# Antibody designs against deoxyribodipyrimidine photo-lyase

The target is deoxyribodipyrimidine photo-lyase from the Bacillus cereus group, possibly a single domain of it.

Target sequence (residues unprefixed): MQNKIIVMFQKDFRLYDNPALFEAVQSGEVLPVYVQDETFSIGSAAKWWLRHAIMDVQKQLKALGSTLIIRKGNTQEEILSLIKQLDITAEYWNSCYDPDRLKSNQKMKMILEDKGIICKEFNSHL

Starting Fv (heavy chain H:, light chain L:, each numbered sequentially): VH: QVQLQESGPGLVAPSQSLSITCTVSGFSLTDYFVNWVRQPPGKGLEWLGMITFGGKARYNSALKSRLSISKDNSKSQVFLKMNSLHTDDTARYYCARVGSLGLNYWGQGTTVTVSS VL: DIVLTQSPASLSASVGETVTITCRASGNIDNYLAWYQQKQGKSPQLLVYYASKLKDGVPSRFSGSGSGTQYSLKINSLQPDDFGSYYCQHNDIPFTFGGGTKLEIK

Predicted structure:
Amino acid sequence: MQNKIIVMFQKDFRLYDNPALFEAVQSGEVLPVYVQDETFSIGSAAKWWLRHAIMDVQKQLKALGSTLIIRKGNTQEEILSLIKQLDITAEYWNSCYDPDRLKSNQKMKMILEDKGIICKEFNSHL
Amino acid sequence: QVQLQESGPGLVAPSQSLSITCTVSGFSLTDYFVNWVRQPPGKGLEWLGMITFGGKARYNSALKSRLSISKDNSKSQVFLKMNSLHTDDTARYYCARVGSLGLNYWGQGTTVTVSS
Amino acid sequence: DIVLTQSPASLSASVGETVTITCRASGNIDNYLAWYQQKQGKSPQLLVYYASKLKDGVPSRFSGSGSGTQYSLKINSLQPDDFGSYYCQHNDIPFTFGGGTKLEIK
Repeated sequence: MQNKIIVMFQKDFRLYDNPALFEAVQSGEVLPVYVQDETFSIGSAAKWWLRHAIMDVQKQLKALGSTLIIRKGNTQEEILSLIKQLDITAEYWNSCYDPDRLKSNQKMKMILEDKGIICKEFNSHL
Repeated sequence: QVQLQESGPGLVAPSQSLSITCTVSGFSLTDYFVNWVRQPPGKGLEWLGMITFGGKARYNSALKSRLSISKDNSKSQVFLKMNSLHTDDTARYYCARVGSLGLNYWGQGTTVTVSS
Repeated sequence: DIVLTQSPASLSASVGETVTITCRASGNIDNYLAWYQQKQGKSPQLLVYYASKLKDGVPSRFSGSGSGTQYSLKINSLQPDDFGSYYCQHNDIPFTFGGGTKLEIK
């Protein structure tokens, strides 16, 4: 297990039945990450539920001796910064079918793969 | 223009240490991983290890106890050190840069012979 | 660590023939497989990445295919310049190479 892996949380804030997380823990050291990126539009009620979901996942991760790394800003810039700071070798995520996130994820995948970062996208039934 | 060039000792005695320098140009070592690969005469390719953006190395499991990979970002140099040399360590040693999910750019390699 | 088994170890073929080289992985590698060509006395050159994507500048007579644990490199209309050695590589850490296939022209 020589990989150090960002697991990117986007809309699936859960630890069970999480293919990206499940595969990541079997493949290397896992860093759970969420980037609060204001370019993805969400309503006030959705923001309330999102904050609650994040707090719940953080509590569950801390109970397991881990933590959710929370960043604020442009997703691509924050992920690249983390990769350099934390010696990351891979990034895993579950598919997100929101058109704006799908486009963003594919662009980021291309940039990271050019740098040799292993990017894996997993099918989720959420 | 991406380029990598290896420089090594040529001949080394058994039980001694091997040191090889990879000098790179056309990219920054803070932006790309660099790998070491060797090829014994008439044999296949063997991955030795890599160094990441932050300077941590990852190694071939069978060779880890004898290998050290480091770099100097300001000099654009990556270093391979191998201890306790054996005649089976005779090979051509390459450095290569990762890109597009493969080793996209290779140096010309440098031959190291381990012999008394 | 993933073990890659290449077949055949050596192969002779005539100019104009089509050849196929196989690479079997000891476990699922999810298309993280690259193919390299190495001509006599030269450094390896990347041909194919992610199982089936051609590196820019590689002739279209080369093609990669496969999934899971089974992968292939196909060379159509073999040219004199195609002889040499071919290696598959699992392109995830730890990286591993197949044993190689030497392609000789009859």

All structures and binding effects here are computed, and none is measured.

## The first CDR loops and the Arg58 side of CDR-H2

Design 1 puts valine in place of H:Asp31, which forms a salt bridge with target Lys84, and tryptophan in place of L:Tyr32, which lies against Ile118 and Lys120 and hydrogen-bonds to the Cys119 backbone. The predicted interface is far less stable than that of the starting Fv, the incumbent. No reliable pose emerges, so neither the lost charge nor the larger ring can be singled out.

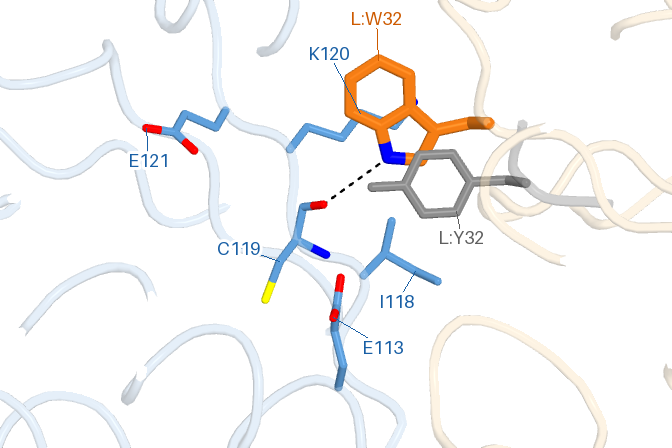
Tryptophan in place of L:Tyr32 near Ile118, Cys119 and Lys120, with the old side chain gray, the new one orange and target residues blue. Only one of the repeated predictions is pictured each time, with dashes for its possible hydrogen bonds; the discussion ignores those that don't recur across predictions.

Design 2 has lysine in place of H:Arg58 and asparagine in place of H:Ser100 in CDR-H3. The arginine pairs with Asp87, rests on Gln2 and hydrogen-bonds to its backbone; the serine makes a backbone hydrogen bond with Glu113. Once these are introduced, the Fv is predicted to be a weaker binder. Both new residues only graze the target. Lysine keeps the charge, but may lack the reach and branched hydrogen bonding that let arginine span Gln2 and Asp87.

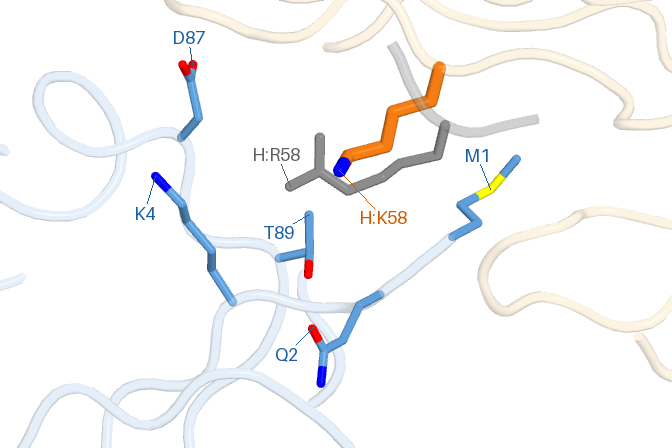
Lysine in place of H:Arg58, near Gln2, Asp87 and Thr89.

Design 3 tries histidine in place of the bridging H:Arg58, and leucine in place of H:Tyr32, which hydrogen-bonds to Asp114 and leans on Asp114 and Lys115. The computed takeaway is that binding deteriorates sharply. Leucine retains only Lys115, histidine skims Met1, Asn3 and Thr89, and neighboring hydrogen bonds to Gln2 and Asn3 disappear. Shorter side chains probably loosen both patches.

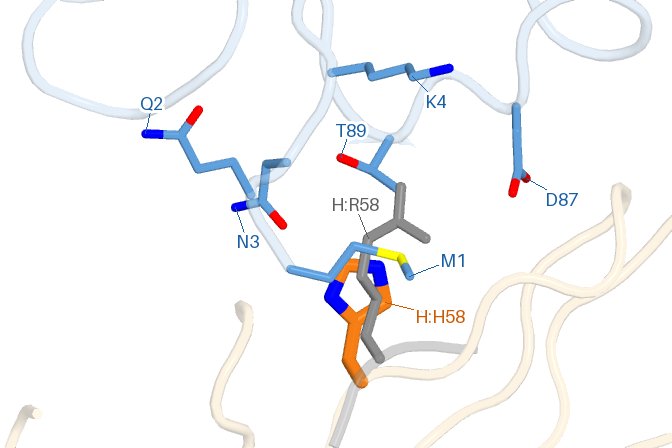
Histidine in place of H:Arg58, near Gln2, Asn3 and Asp87.

## The central hydrophobic patch

Design 4 uses leucine in place of H:Phe33, which covers Thr89, Gly116 and Ile117, and tyrosine in place of H:Phe53, which sits against Ile83, Lys84, Lys115 and Ile117. With these applied, binding is expected to go down steeply. The complex has no dependable pose to inspect. Leucine may underfill its site, or the added hydroxyl may fit poorly among nonpolar atoms.

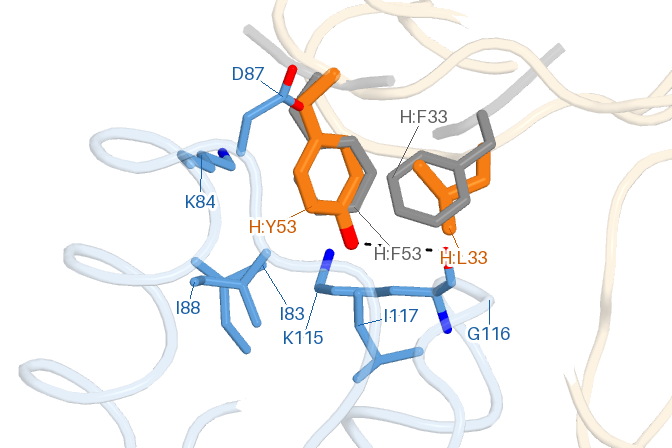
Tyrosine in place of H:Phe53 and leucine in place of H:Phe33, near Ile83, Lys84, Gly116 and Ile117.

## Around target Gln2, Lys84 and Lys120

Design 5 places tyrosine in place of H:Arg58, the partner of Gln2 and Asp87, and tyrosine in place of L:Asp30, which just brushes Lys120. The predicted binding outlook is negative. H:Tyr58 settles on Asn3 and Thr89, L:Tyr30 on Lys120 and Phe122, and H:Lys56 turns from Asp87 toward the target's N terminus. The added aromatic packing apparently does not repay the loss of arginine's polar network.

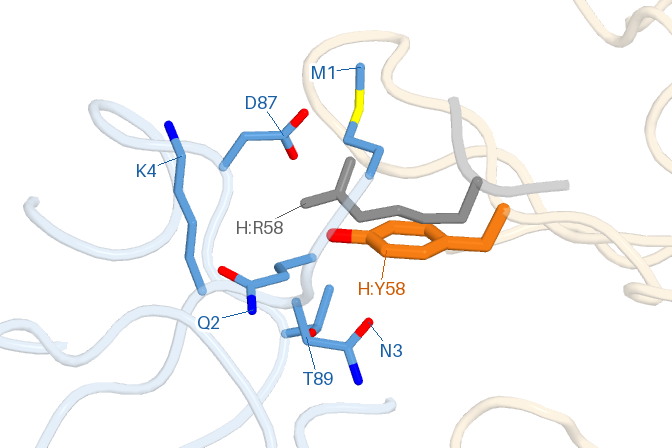
Tyrosine in place of H:Arg58, near Asn3, Asp87 and Thr89.

Design 6 has leucine in place of the peripheral L:Asp30 and arginine in place of L:Tyr32, the ring on the Ile118–Lys120 strand. The modelled affinity trails the incumbent's. Leucine remains marginal, while arginine reproduces the tyrosine's contacts but brings positive charge close to Lys120. Repulsion is a plausible cost, especially with a nearby acid removed, and L:Asp92 also loses its hydrogen bond to Asn3.

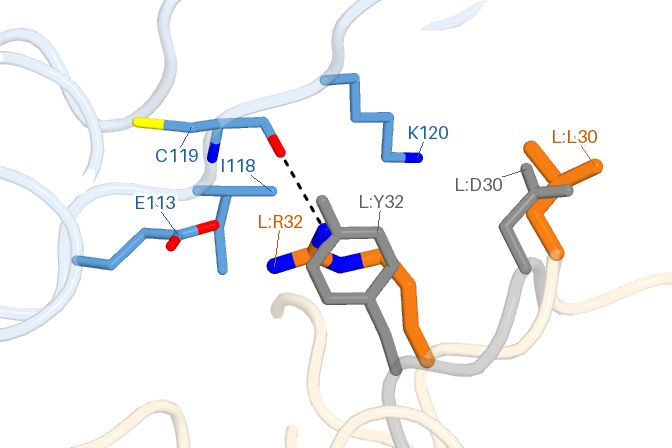
Arginine in place of L:Tyr32 and leucine in place of L:Asp30, near Ile118, Cys119 and Lys120.

Design 7 puts serine in place of both H:Asp31, which pairs with Lys84, and L:Asp30, at the fringe of Lys120. The predicted interface is about as stable as before, and the incumbent stays. H:Ser31 only grazes Lys84 and Lys115, and L:Ser30 makes no lasting contact. The Lys84 salt bridge seems dispensable, perhaps because water competes well for exposed charges.

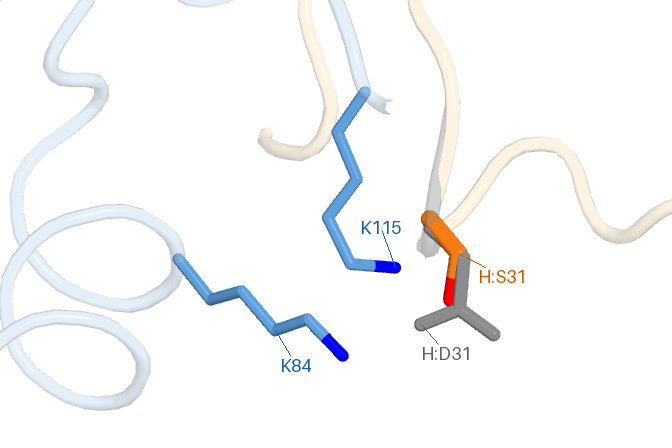
Serine in place of H:Asp31, near Lys84 and Lys115.

Design 8 again gives up that salt bridge with serine in place of H:Asp31, now with isoleucine in place of L:Pro94, a CDR-L3 residue in faint contact with Gln2. The Fv becomes a much weaker binder in the prediction. Serine brushes Lys115, isoleucine finds no steady partner, and H:Arg58 loses its salt bridge with Asp87. Because the serine was tolerated in design 7, suspicion falls on losing the proline, whose ring may hold the loop in shape.

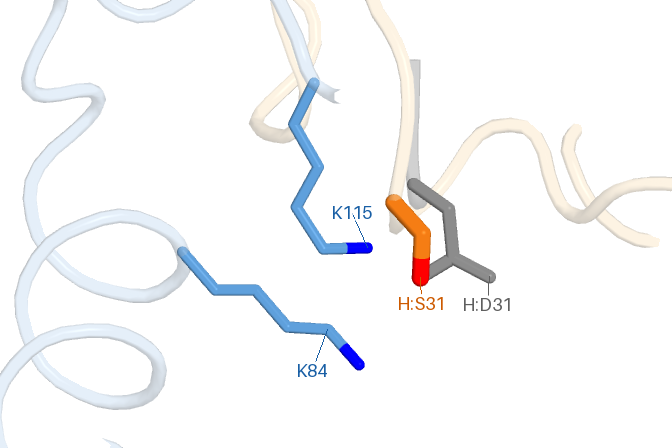
Serine in place of H:Asp31, with Lys84 and Lys115 drawn.

## The helix end at Glu113–Lys115

Design 9 tries arginine in place of H:Tyr32, which contacts Asp114 and Lys115, and glutamate in place of H:Tyr59, whose backbone hydrogen-bonds to Gln2. The takeaway is that predicted binding holds roughly steady, leaving the incumbent in place. Arginine forms a salt bridge with Asp114 but sits beside the like-charged Lys115. Glutamate only skims Met1, and H:Arg58 loses its pairing with Asp87. Gains and losses may cancel.

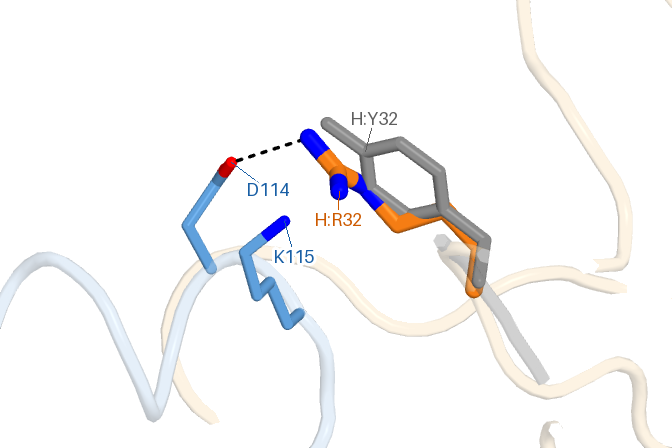
Arginine in place of H:Tyr32, near Asp114 and Lys115.

Design 10 has tryptophan in place of H:Leu101, which rests on Glu113, and leucine in place of L:Asp92, which hydrogen-bonds to Asn3, touches Ile118 and pairs with Lys120. If both are applied, computed binding falls a long way. Tryptophan adds a hydrogen bond to Glu113 and reaches Ile118, but leucine keeps only the Ile118 contact, and the H:Arg58–Asp87 salt bridge breaks. The lost polar contacts may outweigh the gains, or the bulky indole may displace the Fv.

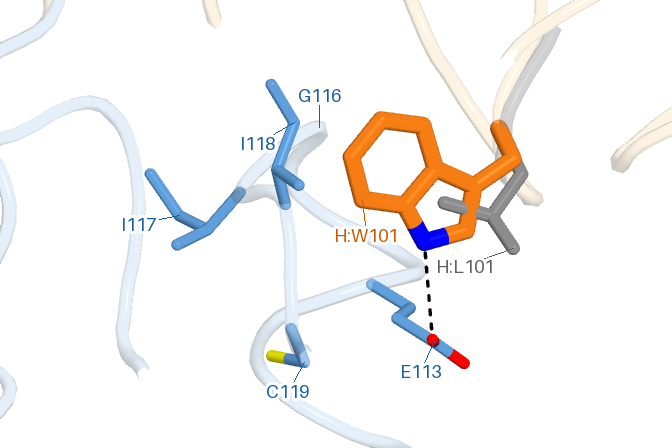
Tryptophan in place of H:Leu101, near Glu113 and Ile118.

Design 11 uses proline in place of H:Tyr32, on Asp114 and Lys115, and isoleucine in place of H:Tyr59, the backbone partner of Gln2. The modelled outlook for binding is unfavorable. Proline touches only Lys115, isoleucine loses steady contact, and H:Asp31 switches from Lys84 to Lys115. Proline probably covers this helix end less well and may reshape CDR-H1.

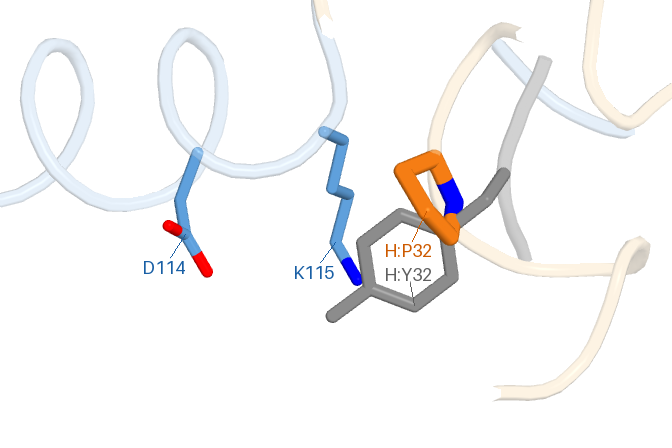
Proline in place of H:Tyr32, near Asp114 and Lys115.

## Facing Lys84, Asp87 and Gly116

Design 12 puts isoleucine in place of H:Phe53, which contacts Ile83, Lys84, Lys115 and Ile117, and leucine in place of H:Val98, which lies on Gly116. The predicted affinity exceeds the incumbent's, so both replacements carry forward in a new incumbent. Isoleucine rests on Lys84 and leucine stays on Gly116. Nearby, H:Asp31 gains a salt bridge with Lys115, and H:Ser100 a backbone hydrogen bond with Asp114. The exchange of bulk may seat the helix end better, though neither replacement can be credited alone.

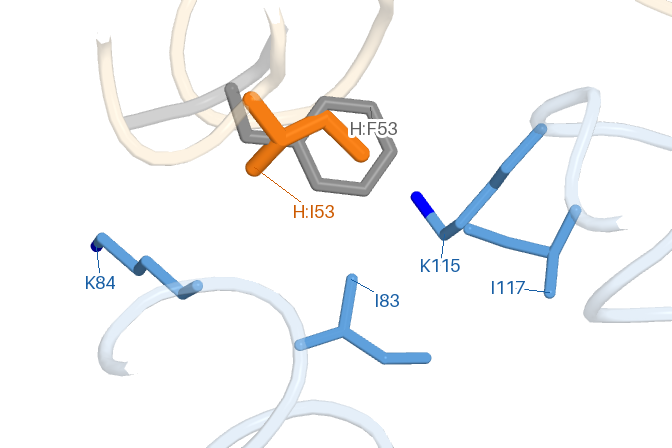
Isoleucine in place of H:Phe53, near Ile83, Lys84, Lys115 and Ile117.

Design 13 adds valine in place of H:Thr52, which hydrogen-bonds to Asp87, and glycine in place of H:Lys56, which in this incumbent lies against Asp87 and bonds to it through the backbone. The interface is predicted to be more stable, and this design becomes the incumbent. Valine packs against Asp87, glycine keeps the backbone bond, and H:Arg58 gains a hydrogen bond to the Asp87 backbone. Together the replacements may let CDR-H2 fit more closely around that residue.

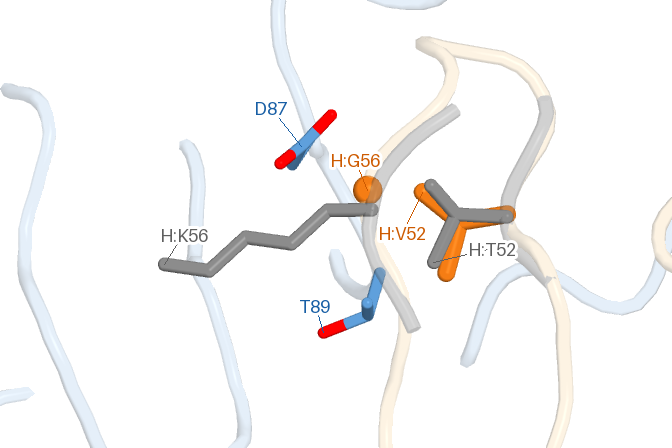
Valine in place of H:Thr52 and glycine in place of H:Lys56, near Asp87 and Thr89.

Design 14 has tyrosine in place of H:Leu98, on Gly116, and isoleucine in place of L:Asp30, which now forms a salt bridge with Lys120. With these introduced, the Fv is expected to bind more weakly than the incumbent. Tyrosine still contacts only Gly116 and isoleucine merely brushes Lys120, which pairs with L:Asp92 instead. Since that charge finds another partner, crowding by the ring is a possible cause, but the contacts do not settle it.

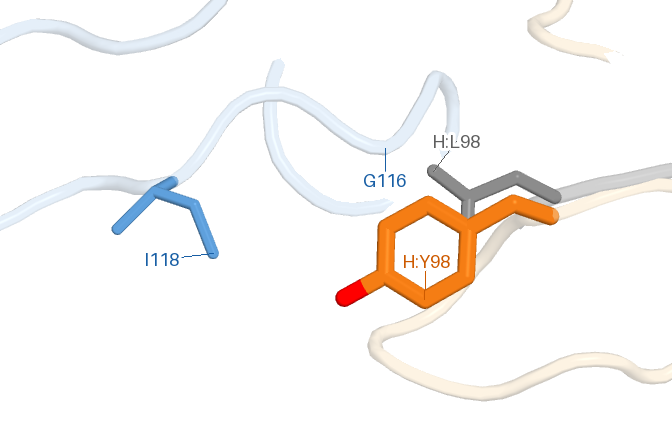
Tyrosine in place of H:Leu98, near Gly116 and Ile118.

## CDR-H3 and its neighbors

Design 15 tries phenylalanine in place of H:Tyr32, on Asp114 and Lys115, and threonine in place of H:Ser100, whose backbone bonds to those of Glu113 and Asp114. The computed takeaway is that binding barely changes, and the incumbent stands. Phenylalanine keeps Lys115 but loses Asp114, while threonine preserves the backbone bonds. The tyrosine hydroxyl therefore appears to contribute little.

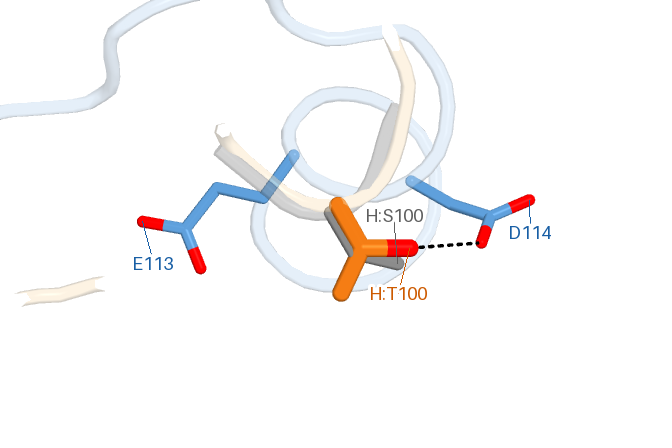
Threonine in place of H:Ser100, near Glu113 and Asp114.

Design 16 puts arginine in place of H:Ile53, which in the incumbent touches Ile83, Lys84 and Lys115, and glutamate in place of H:Leu101, on Glu113. With both applied, predicted binding drops sharply. No trustworthy pose results. Repulsion is a reasonable guess, since each replacement sets a charge where it would face its own kind.

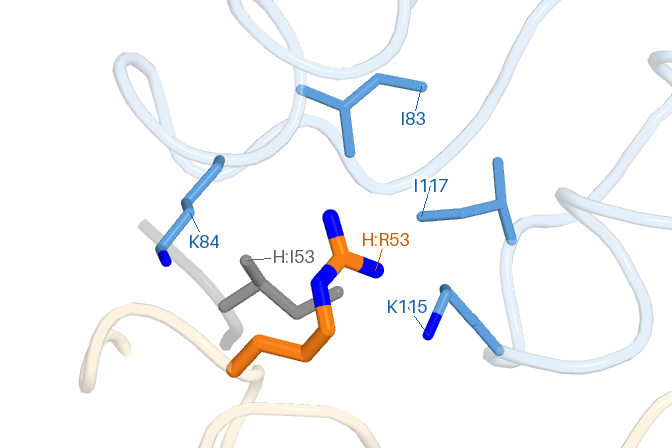
Arginine in place of H:Ile53, near Ile83, Lys84 and Lys115.

## What the target wants

The best design overall is design 13, which carries H:Val52, H:Ile53, H:Gly56 and H:Leu98. It has a confidently modelled interface and is predicted to bind better than the starting Fv.

Final sequence: VH: QVQLQESGPGLVAPSQSLSITCTVSGFSLTDYFVNWVRQPPGKGLEWLGMIVIGGGARYNSALKSRLSISKDNSKSQVFLKMNSLHTDDTARYYCARLGSLGLNYWGQGTTVTVSS VL: DIVLTQSPASLSASVGETVTITCRASGNIDNYLAWYQQKQGKSPQLLVYYASKLKDGVPSRFSGSGSGTQYSLKINSLQPDDFGSYYCQHNDIPFTFGGGTKLEIK

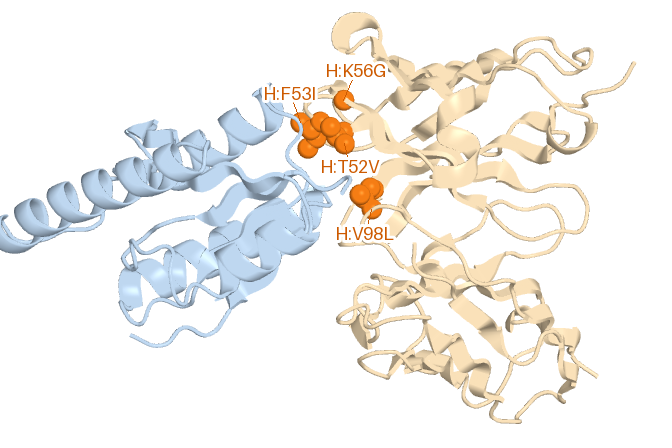
The whole final complex, with the target pale blue, the binder pale orange and side chains that differ from the start as orange spheres.

The predictions favor a nonpolar center: H:Phe33 over Thr89 and Ile117, isoleucine at H:53 against Ile83 and the stems of Lys84 and Lys115, and leucine at H:98 and H:101 on Gly116 and Glu113. At Asp87 they favor valine at H:52 with glycine at H:56, and arginine at H:58 reaching across to Gln2. Every design replacing that arginine fares worse.

At the helix end, H:32 seems to suit a long or aromatic side chain, and H:100 a small one that preserves the backbone bonds. H:Asp31 complements the lysines, though serine can be tolerated. On the light chain, the predictions favor keeping L:Tyr32 on the Ile118–Lys120 strand, L:Asp92 by Asn3, an acid within reach of Lys120, and L:Pro94.

They disfavor positive charge at H:53 or L:32, negative charge at H:101, and larger rings at H:98, H:101 or L:32. Because replacements come in pairs, each of these preferences is an inference, and extra contacts alone do not guarantee better predicted binding.